Sequence variants of a minibinder against an arabinose repressor

The target is the arabinose metabolism transcriptional repressor from Agathobacter.

Target sequence: MNEILNQEKSIYIQISEMIENDILRDVLLEDERVPSTNELAKLYAINPSTAAKGINILVDAGILYKKRGIGMFVSDGAKEVIRTKRKARFC

Starting 94-residue minibinder: SPEDERALRETVRRRAERAREQVEEMFARGRITEEERRIARELIREILAGRLNPRKSLLAIFLLRRALVAGDLAALEATYESFKEAVREEARRQ

Folding the sequences together gives this model.
């Protein structure tokens, strides 16, 4: 997976997919901290609000969970959620 | 808050120690080279020294693991150098 982002409006989707890939590839394990929105924004040179949108997709899907004041973490069973979601999209 | 900061530092310590174990497991299984193992161990040691704020330390652990999983020595080296530079910048703010 490359790190080059294409368009700003689709960028938050690309951010969410990159984090999903990190989970699937065991870069991020269950209960491990995910980089914050500000850290992701700096890492990819993008707007913090765009990074937040990408992260919120994963939080809303139950793939990540938030510990207030500490950060966001990979949910128990996150890989299963990702895989199920991706299978449903195939013909 | 001081309570949140303490919790983050505990998280850094646990995650760094787990990462050290993972490095040894990956090396034992032939997934990383001796050079990758050495750089990763040095970076983890520096993280455990506690000289950088915990959020930046956690980011370094994430980037370290991403580099190791990808087999990307250049990314691993860049992560280590960036961490050392961040430590120097933090020290100057003191």
């Amino acid at each position: 997976m490359n790190e080059i982002l294409n368009q700003e409006k689709s960028i938050y989707i690309q951010i969410s997919e990159m984090i999903e890939n990190d989970i699937l590839r065991d870069v991020l394990l269950e209960d491990e901290r995910v980089p914050s929105t500000n850290e992701l924004a700096k890492l990819y040179a993008i707007n913090p609000s765009t990074a937040a949108k990408g992260i919120n997709i994963l939080v809303d899907a139950g793939i990540l969970y938030k510990k207030r004041g500490i950060g966001m973490f990979v949910s128990d069973g996150a890989k299963e959620v990702i895989r199920t979601k991706r299978k449903a999209r195939f013909c | 808050s001081p309570e949140d900061e303490r919790a983050l530092r505990e998280t850094v310590r646990r995650r760094a120690e787990r990462a050290r174990e993972q490095v040894e497991e990956m090396f034992a299984r032939g997934r990383i080279t001796e050079e990758e193992r050495r750089i990763a161990r040095e970076l983890i040691r520096e993280i455990l020294a506690g000289r950088l704020n915990p959020r930046k330390s956690l980011l370094a652990i994430f980037l370290l693991r991403r580099a190791l999983v990808a087999g990307d020595l250049a990314a691993l080296e860049a992560t280590y150098e960036s961490f050392k530079e961040a430590v120097r910048e933090e020290a100057r703010r003191q």

Every structure and every verdict on binding comes from a prediction of the interface, not from measurement.

(1) The first candidate carries F62S and ranks far lower than the starting design, which remains the incumbent. In binder helix 3, F62 rests against target D22, V27, L28 and P35. With serine, no reliable binding mode emerges, probably because a small polar group cannot cover this largely nonpolar patch.

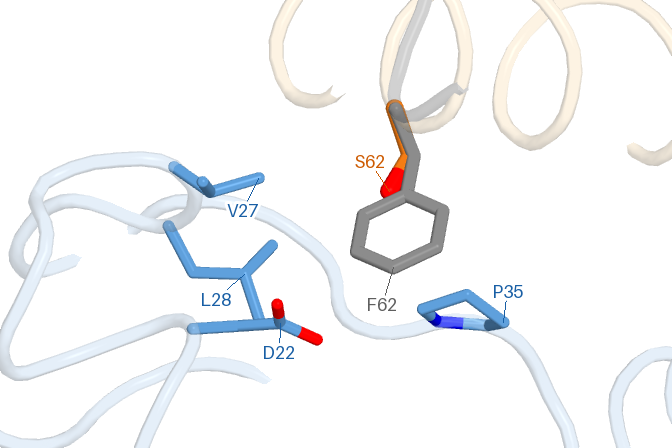
F62S overlaid on the earlier pose, with the old side chain gray, the new one orange and target D22, V27, L28 and P35 blue. These views use one predicted model apiece and draw its polar contacts as dashes; a bond that most other predictions lack is treated as absent in the text.

(2) With R15Y+L63A, the modelled interaction gets much weaker. In the incumbent, R15 of helix 1 touches target E32, and L63 of helix 3 meets target L43. The candidate cannot be placed with confidence, and either the added ring or the shortened hydrophobic side chain could be responsible.

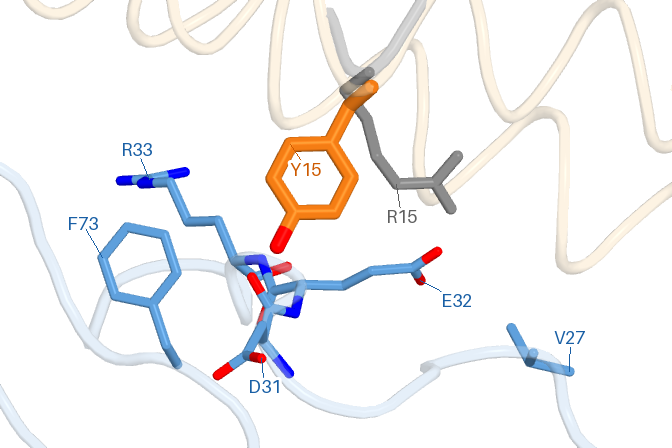
R15Y superimposed on the earlier pose, near target V27, D31, E32, R33 and F73.

(3) R65K ranks far higher and becomes the incumbent. This helix 3 position still lies against target V27, but its hydrogen bond moves from the backbone of target D26 to that of V27, and lysine adds a salt bridge to target E32. Binder R18 also gains contact with target L29, and binder Q22 bonds to the target D26 backbone. Since the charge is unchanged, the advantage probably lies in where the shorter side chain places it.

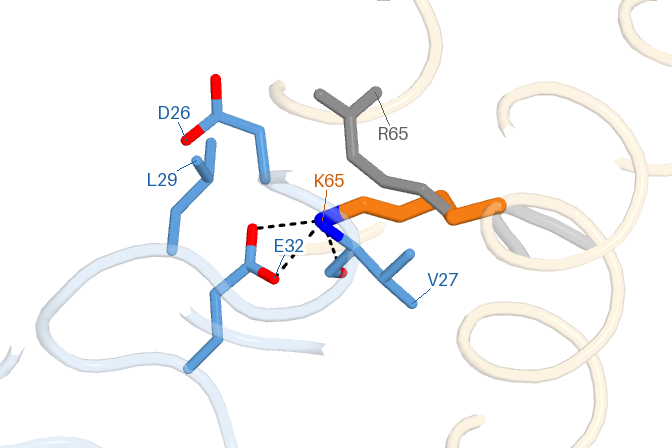
R65K beside target D26, V27, L29 and E32.

(4) The K65G candidate ranks far worse, so lysine stays. Glycine only grazes target V27, giving up both the backbone hydrogen bond and the salt bridge to target E32. Its flexibility may also destabilize helix 3.

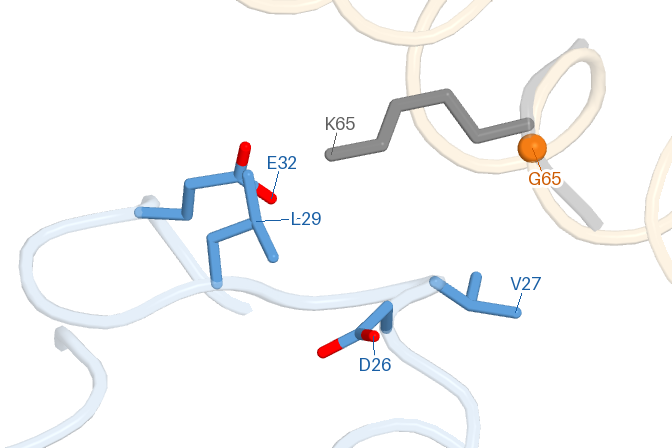
K65G with target D26, V27, L29 and E32.

(5) L59I+F62R, both in helix 3, makes the modelled interaction much weaker. The original residues share target P35, with L59 also reaching target E39, whereas the candidate has no dependable placement. A charge on the nonpolar patch is a plausible cause, although the effect of isoleucine cannot be separated from it.

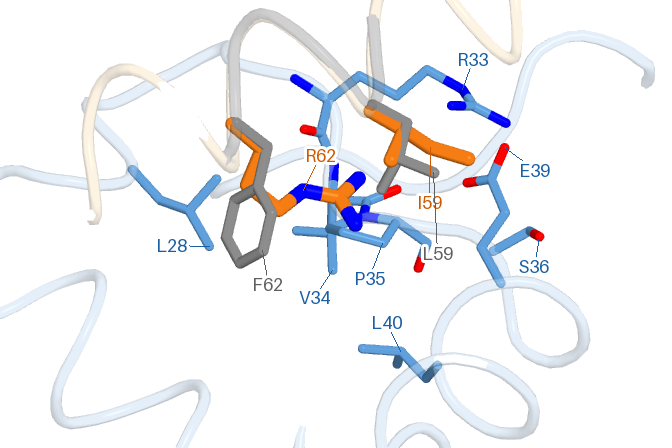
L59I+F62R laid onto the earlier pose, with target residues including L28, R33, P35 and E39.

(6) L58F ranks lower than the incumbent. Either side chain leans from helix 3 onto target R33, but with phenylalanine, binder D4 and R55 lose target G69, and binder L59 loses target P35. The bulkier ring may shift the binder enough to loosen other contacts.

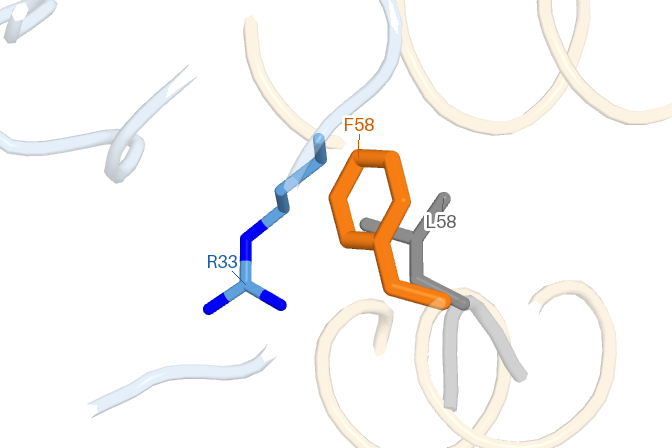
L58F next to target R33.

(7) The pair L59K+L63Y ranks far lower. These helix 3 leucines cover target P35, E39 and L43, and without them the bound arrangement is uncertain. Lysine could in principle pair with E39, yet the result suggests that at least one of these sites prefers a compact nonpolar residue.

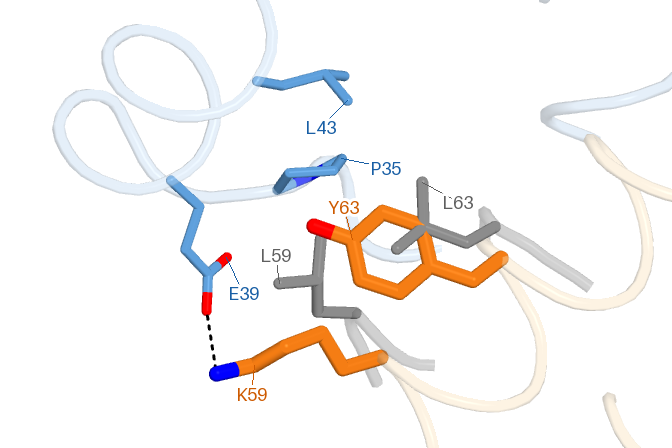
L59K+L63Y alongside target P35, E39 and L43.

(8) A7L+L8R leaves the ranking essentially unchanged and is not retained. Both original helix 1 residues touch target I70, while neither replacement holds a lasting contact, and binder D4 and R55 lose target G69. These contacts appear dispensable here, which hints that losing G69 is not the main cost of L58F.

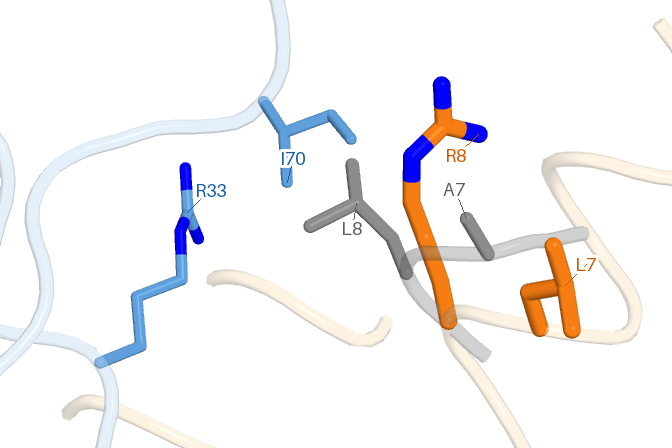
A7L+L8R with target R33 and I70.

(9) With A7V, the modelled interaction gets stronger, and the mutation joins K65 in the incumbent. Valine meets target I70 just as alanine does, and its extra methyl groups may fit that hydrophobic side chain more closely. Size alone may not suffice, since leucine here, tested only together with L8R, keeps no steady contact.

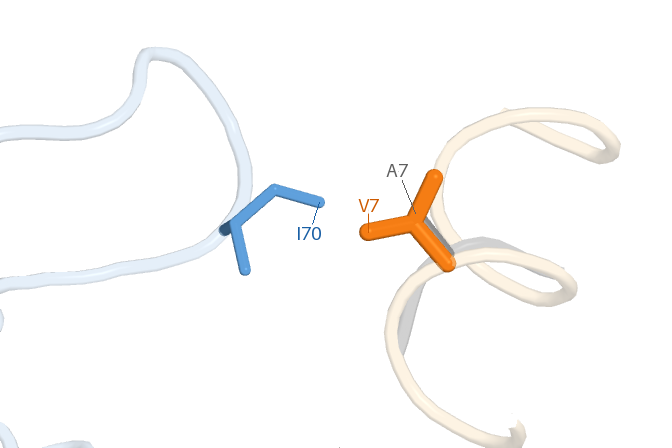
A7V next to target I70.

(10) F62L ranks far worse than the new incumbent. Leucine keeps target L28 and P35 but no longer reaches D22 or V27. Among other changes, binder R18 loses its hydrogen bond to the target E30 backbone, and binder L59 loses target E39. Hydrophobicity alone seems insufficient without the breadth of the aromatic ring.

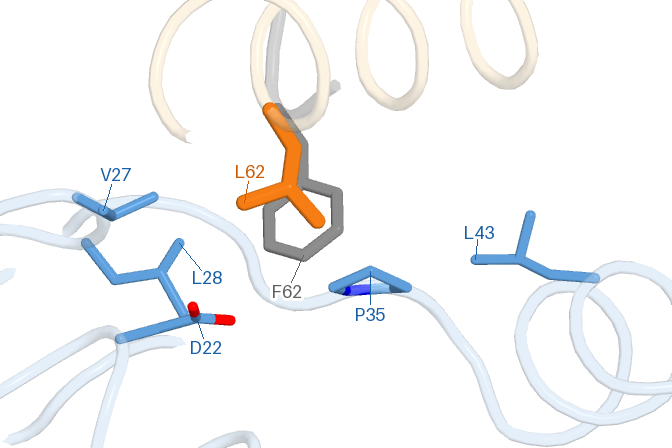
F62L among target D22, V27, L28, P35 and L43.

(11) The T11Y candidate, mutated in helix 1, ranks lower. Tyrosine preserves threonine's contact with target F73, lies against target R33 and bonds to the backbones of target D31 and R33. Binder R18, however, loses target E30 and E32, so accommodating the ring may cost more than its new contacts return.

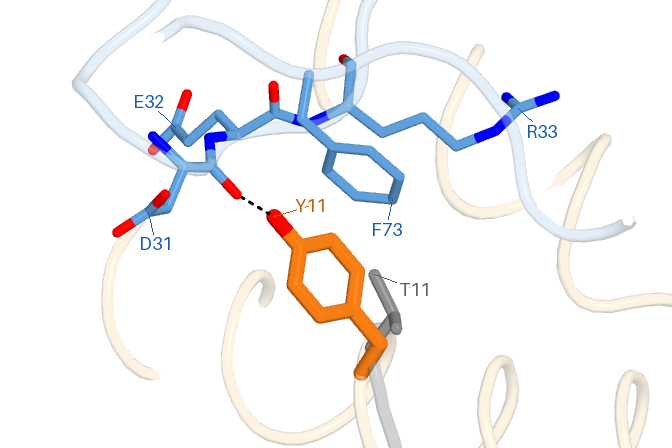
T11Y with target D31, E32, R33 and F73.

(12) E85A ranks about level with the incumbent and is not carried forward. Neither residue at this helix 4 position engages the target consistently, which probably explains the result. A new hydrogen bond from binder R15 to the target V27 backbone brings no evident benefit.

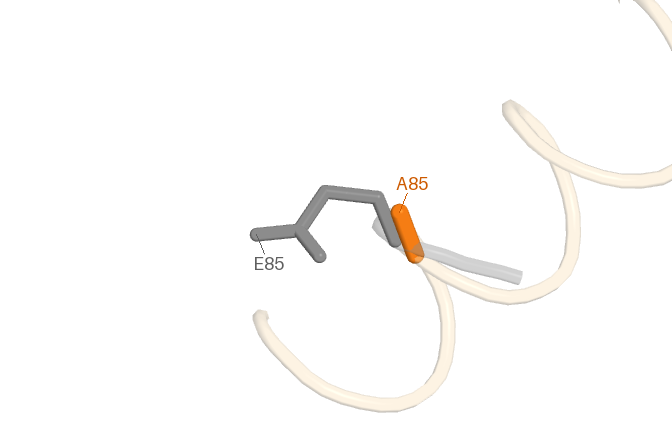
E85A, with no target residue near enough to draw.

(13) Under F62A+R66I, the modelled interaction becomes far weaker. Besides the ring at 62, helix 3 gives up R66, which forms a salt bridge with target D22 and a hydrogen bond with target Y44. No trustworthy complex is predicted, and the loss cannot be divided between the mutations.

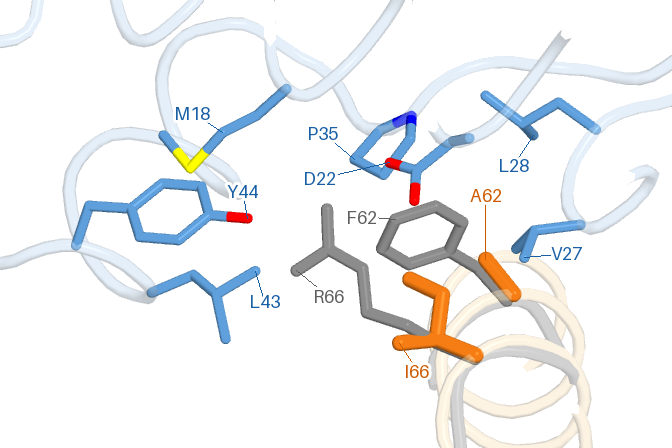
F62A+R66I overlaid on the earlier pose, with target residues including D22, V27, L28, P35 and Y44.

(14) R66H alone ranks far lower. The binder's position is again unresolved, even with F62 present. Histidine is shorter than arginine and mostly neutral, so it probably cannot reproduce the links to target D22 and Y44.

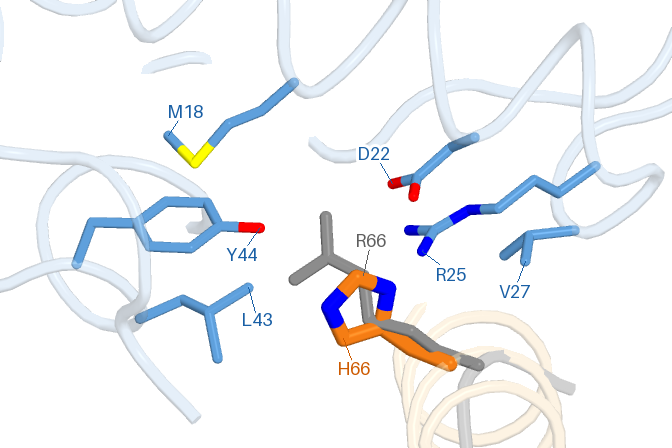
R66H among target M18, D22, R25, V27, L43 and Y44.

(15) Q22E, in helix 1, makes the modelled interaction weaker. Glutamine bonds to the target D26 backbone and touches target L29. Glutamate does neither and sits near the negative charge of target E32, while binder R18 loses target E30 and E32. Repulsion and the missing hydrogen bond donor are both likely contributors.

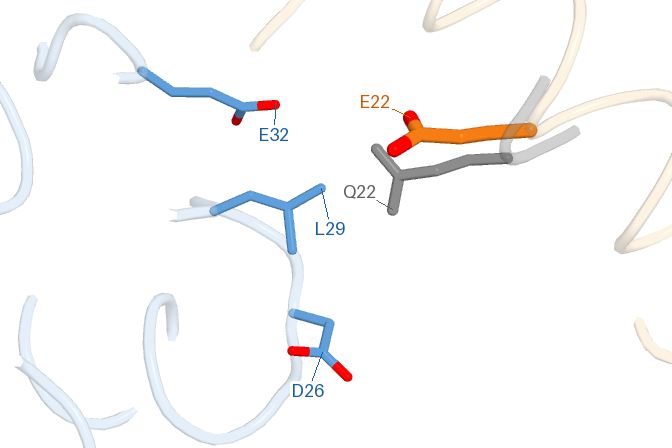
Binder Q22E beside target D26, L29 and E32.

(16) The F62D candidate ranks far worse. The ring's contacts with target D22, V27, L28 and P35 give way to an ill-defined complex. Aspartate would bring little nonpolar surface and place a negative charge near target D22, both presumably unfavorable.

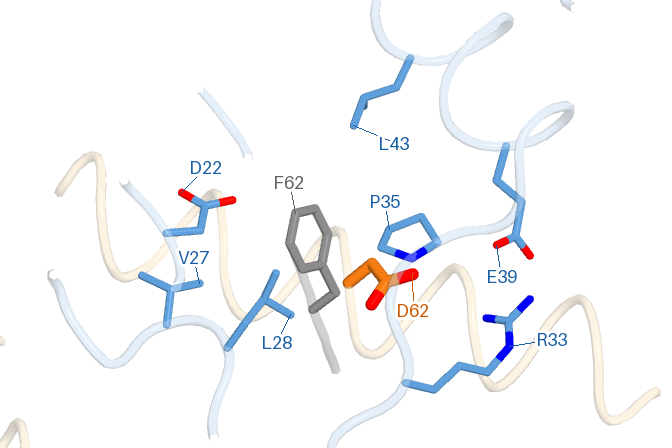
F62D with target residues including D22, V27, L28 and P35.

(17) R14K+R66G ranks much lower. In the incumbent, R14 of helix 1 lies near the like charge of target K67, and R66 links target D22 and Y44. The candidate yields no convincing pose. Given R66H, losing R66 is the likelier cause, although neither of the present mutations is tested alone.

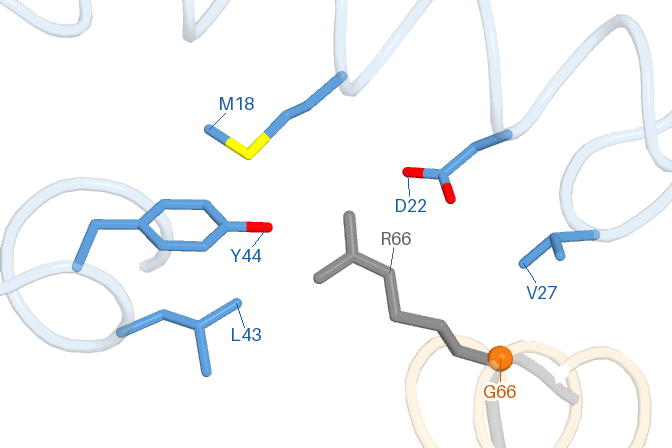
R66G superimposed on the earlier pose, near target M18, D22, V27, L43 and Y44.

(18) With V69E, the modelled interaction gets far weaker. Glutamate at this helix 3 position touches target R25 and V27 just as valine does, so the contacts do not explain the drop. One possibility is the cost of partly burying a charge that forms no salt bridge with R25.

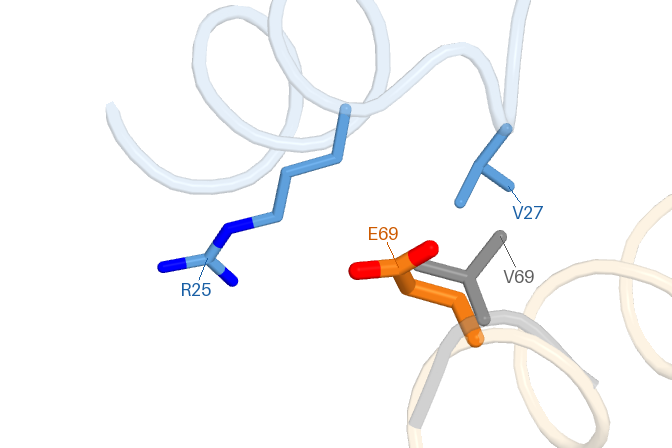
V69E beside target R25 and V27.

(19) R15Q+L64M ranks higher, and both mutations enter the incumbent. In helix 1, glutamine stays against target E32 but trades arginine's salt bridge for a hydrogen bond to the target R33 backbone. Position 64 in helix 3 has no persistent target contact before or after. Q15 offers the more direct explanation, but an indirect effect of M64 cannot be excluded.

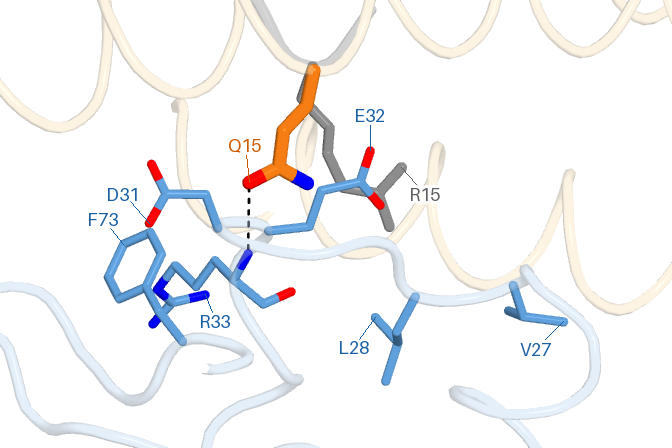
R15Q among target V27, L28, D31, E32, R33 and F73.

The best design overall carries A7V+R15Q+L64M+R65K, ranks far higher than the starting design and has a confidently predicted interface.

Final sequence: SPEDERVLRETVRRQAERAREQVEEMFARGRITEEERRIARELIREILAGRLNPRKSLLAIFLMKRALVAGDLAALEATYESFKEAVREEARRQ

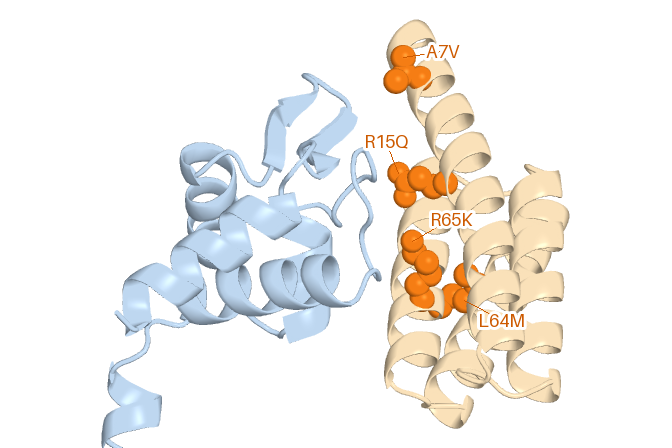
The final complex, with the target pale blue, the binder pale orange and side chains that differ from the start as orange spheres.

The predictions favor an interface carried mainly by binder helix 3. Phenylalanine at 62 spans target D22, V27, L28 and P35, and arginine at 66 links target D22 and Y44. Lysine at 65 reaches the target V27 backbone and E32, ranking well above arginine or glycine. Around these, the preferred side chains are nonpolar and moderate in size: valine at 69 and leucine at 58, 59 and 63, although the evidence for the last two comes only from paired mutations.

In helix 1, the predictions favor valine at 7 against target I70, threonine over tyrosine at 11 against target F73, and neutral glutamine at 22 for the target D26 backbone. Glutamine at 15 is favored in combination with methionine at 64. The changes predicted to weaken binding, and so to avoid, are smaller or charged residues at 62, loss of the positive side chains at 65 and 66, acidic residues at 22 and 69, and bulky rings at 11 and 58.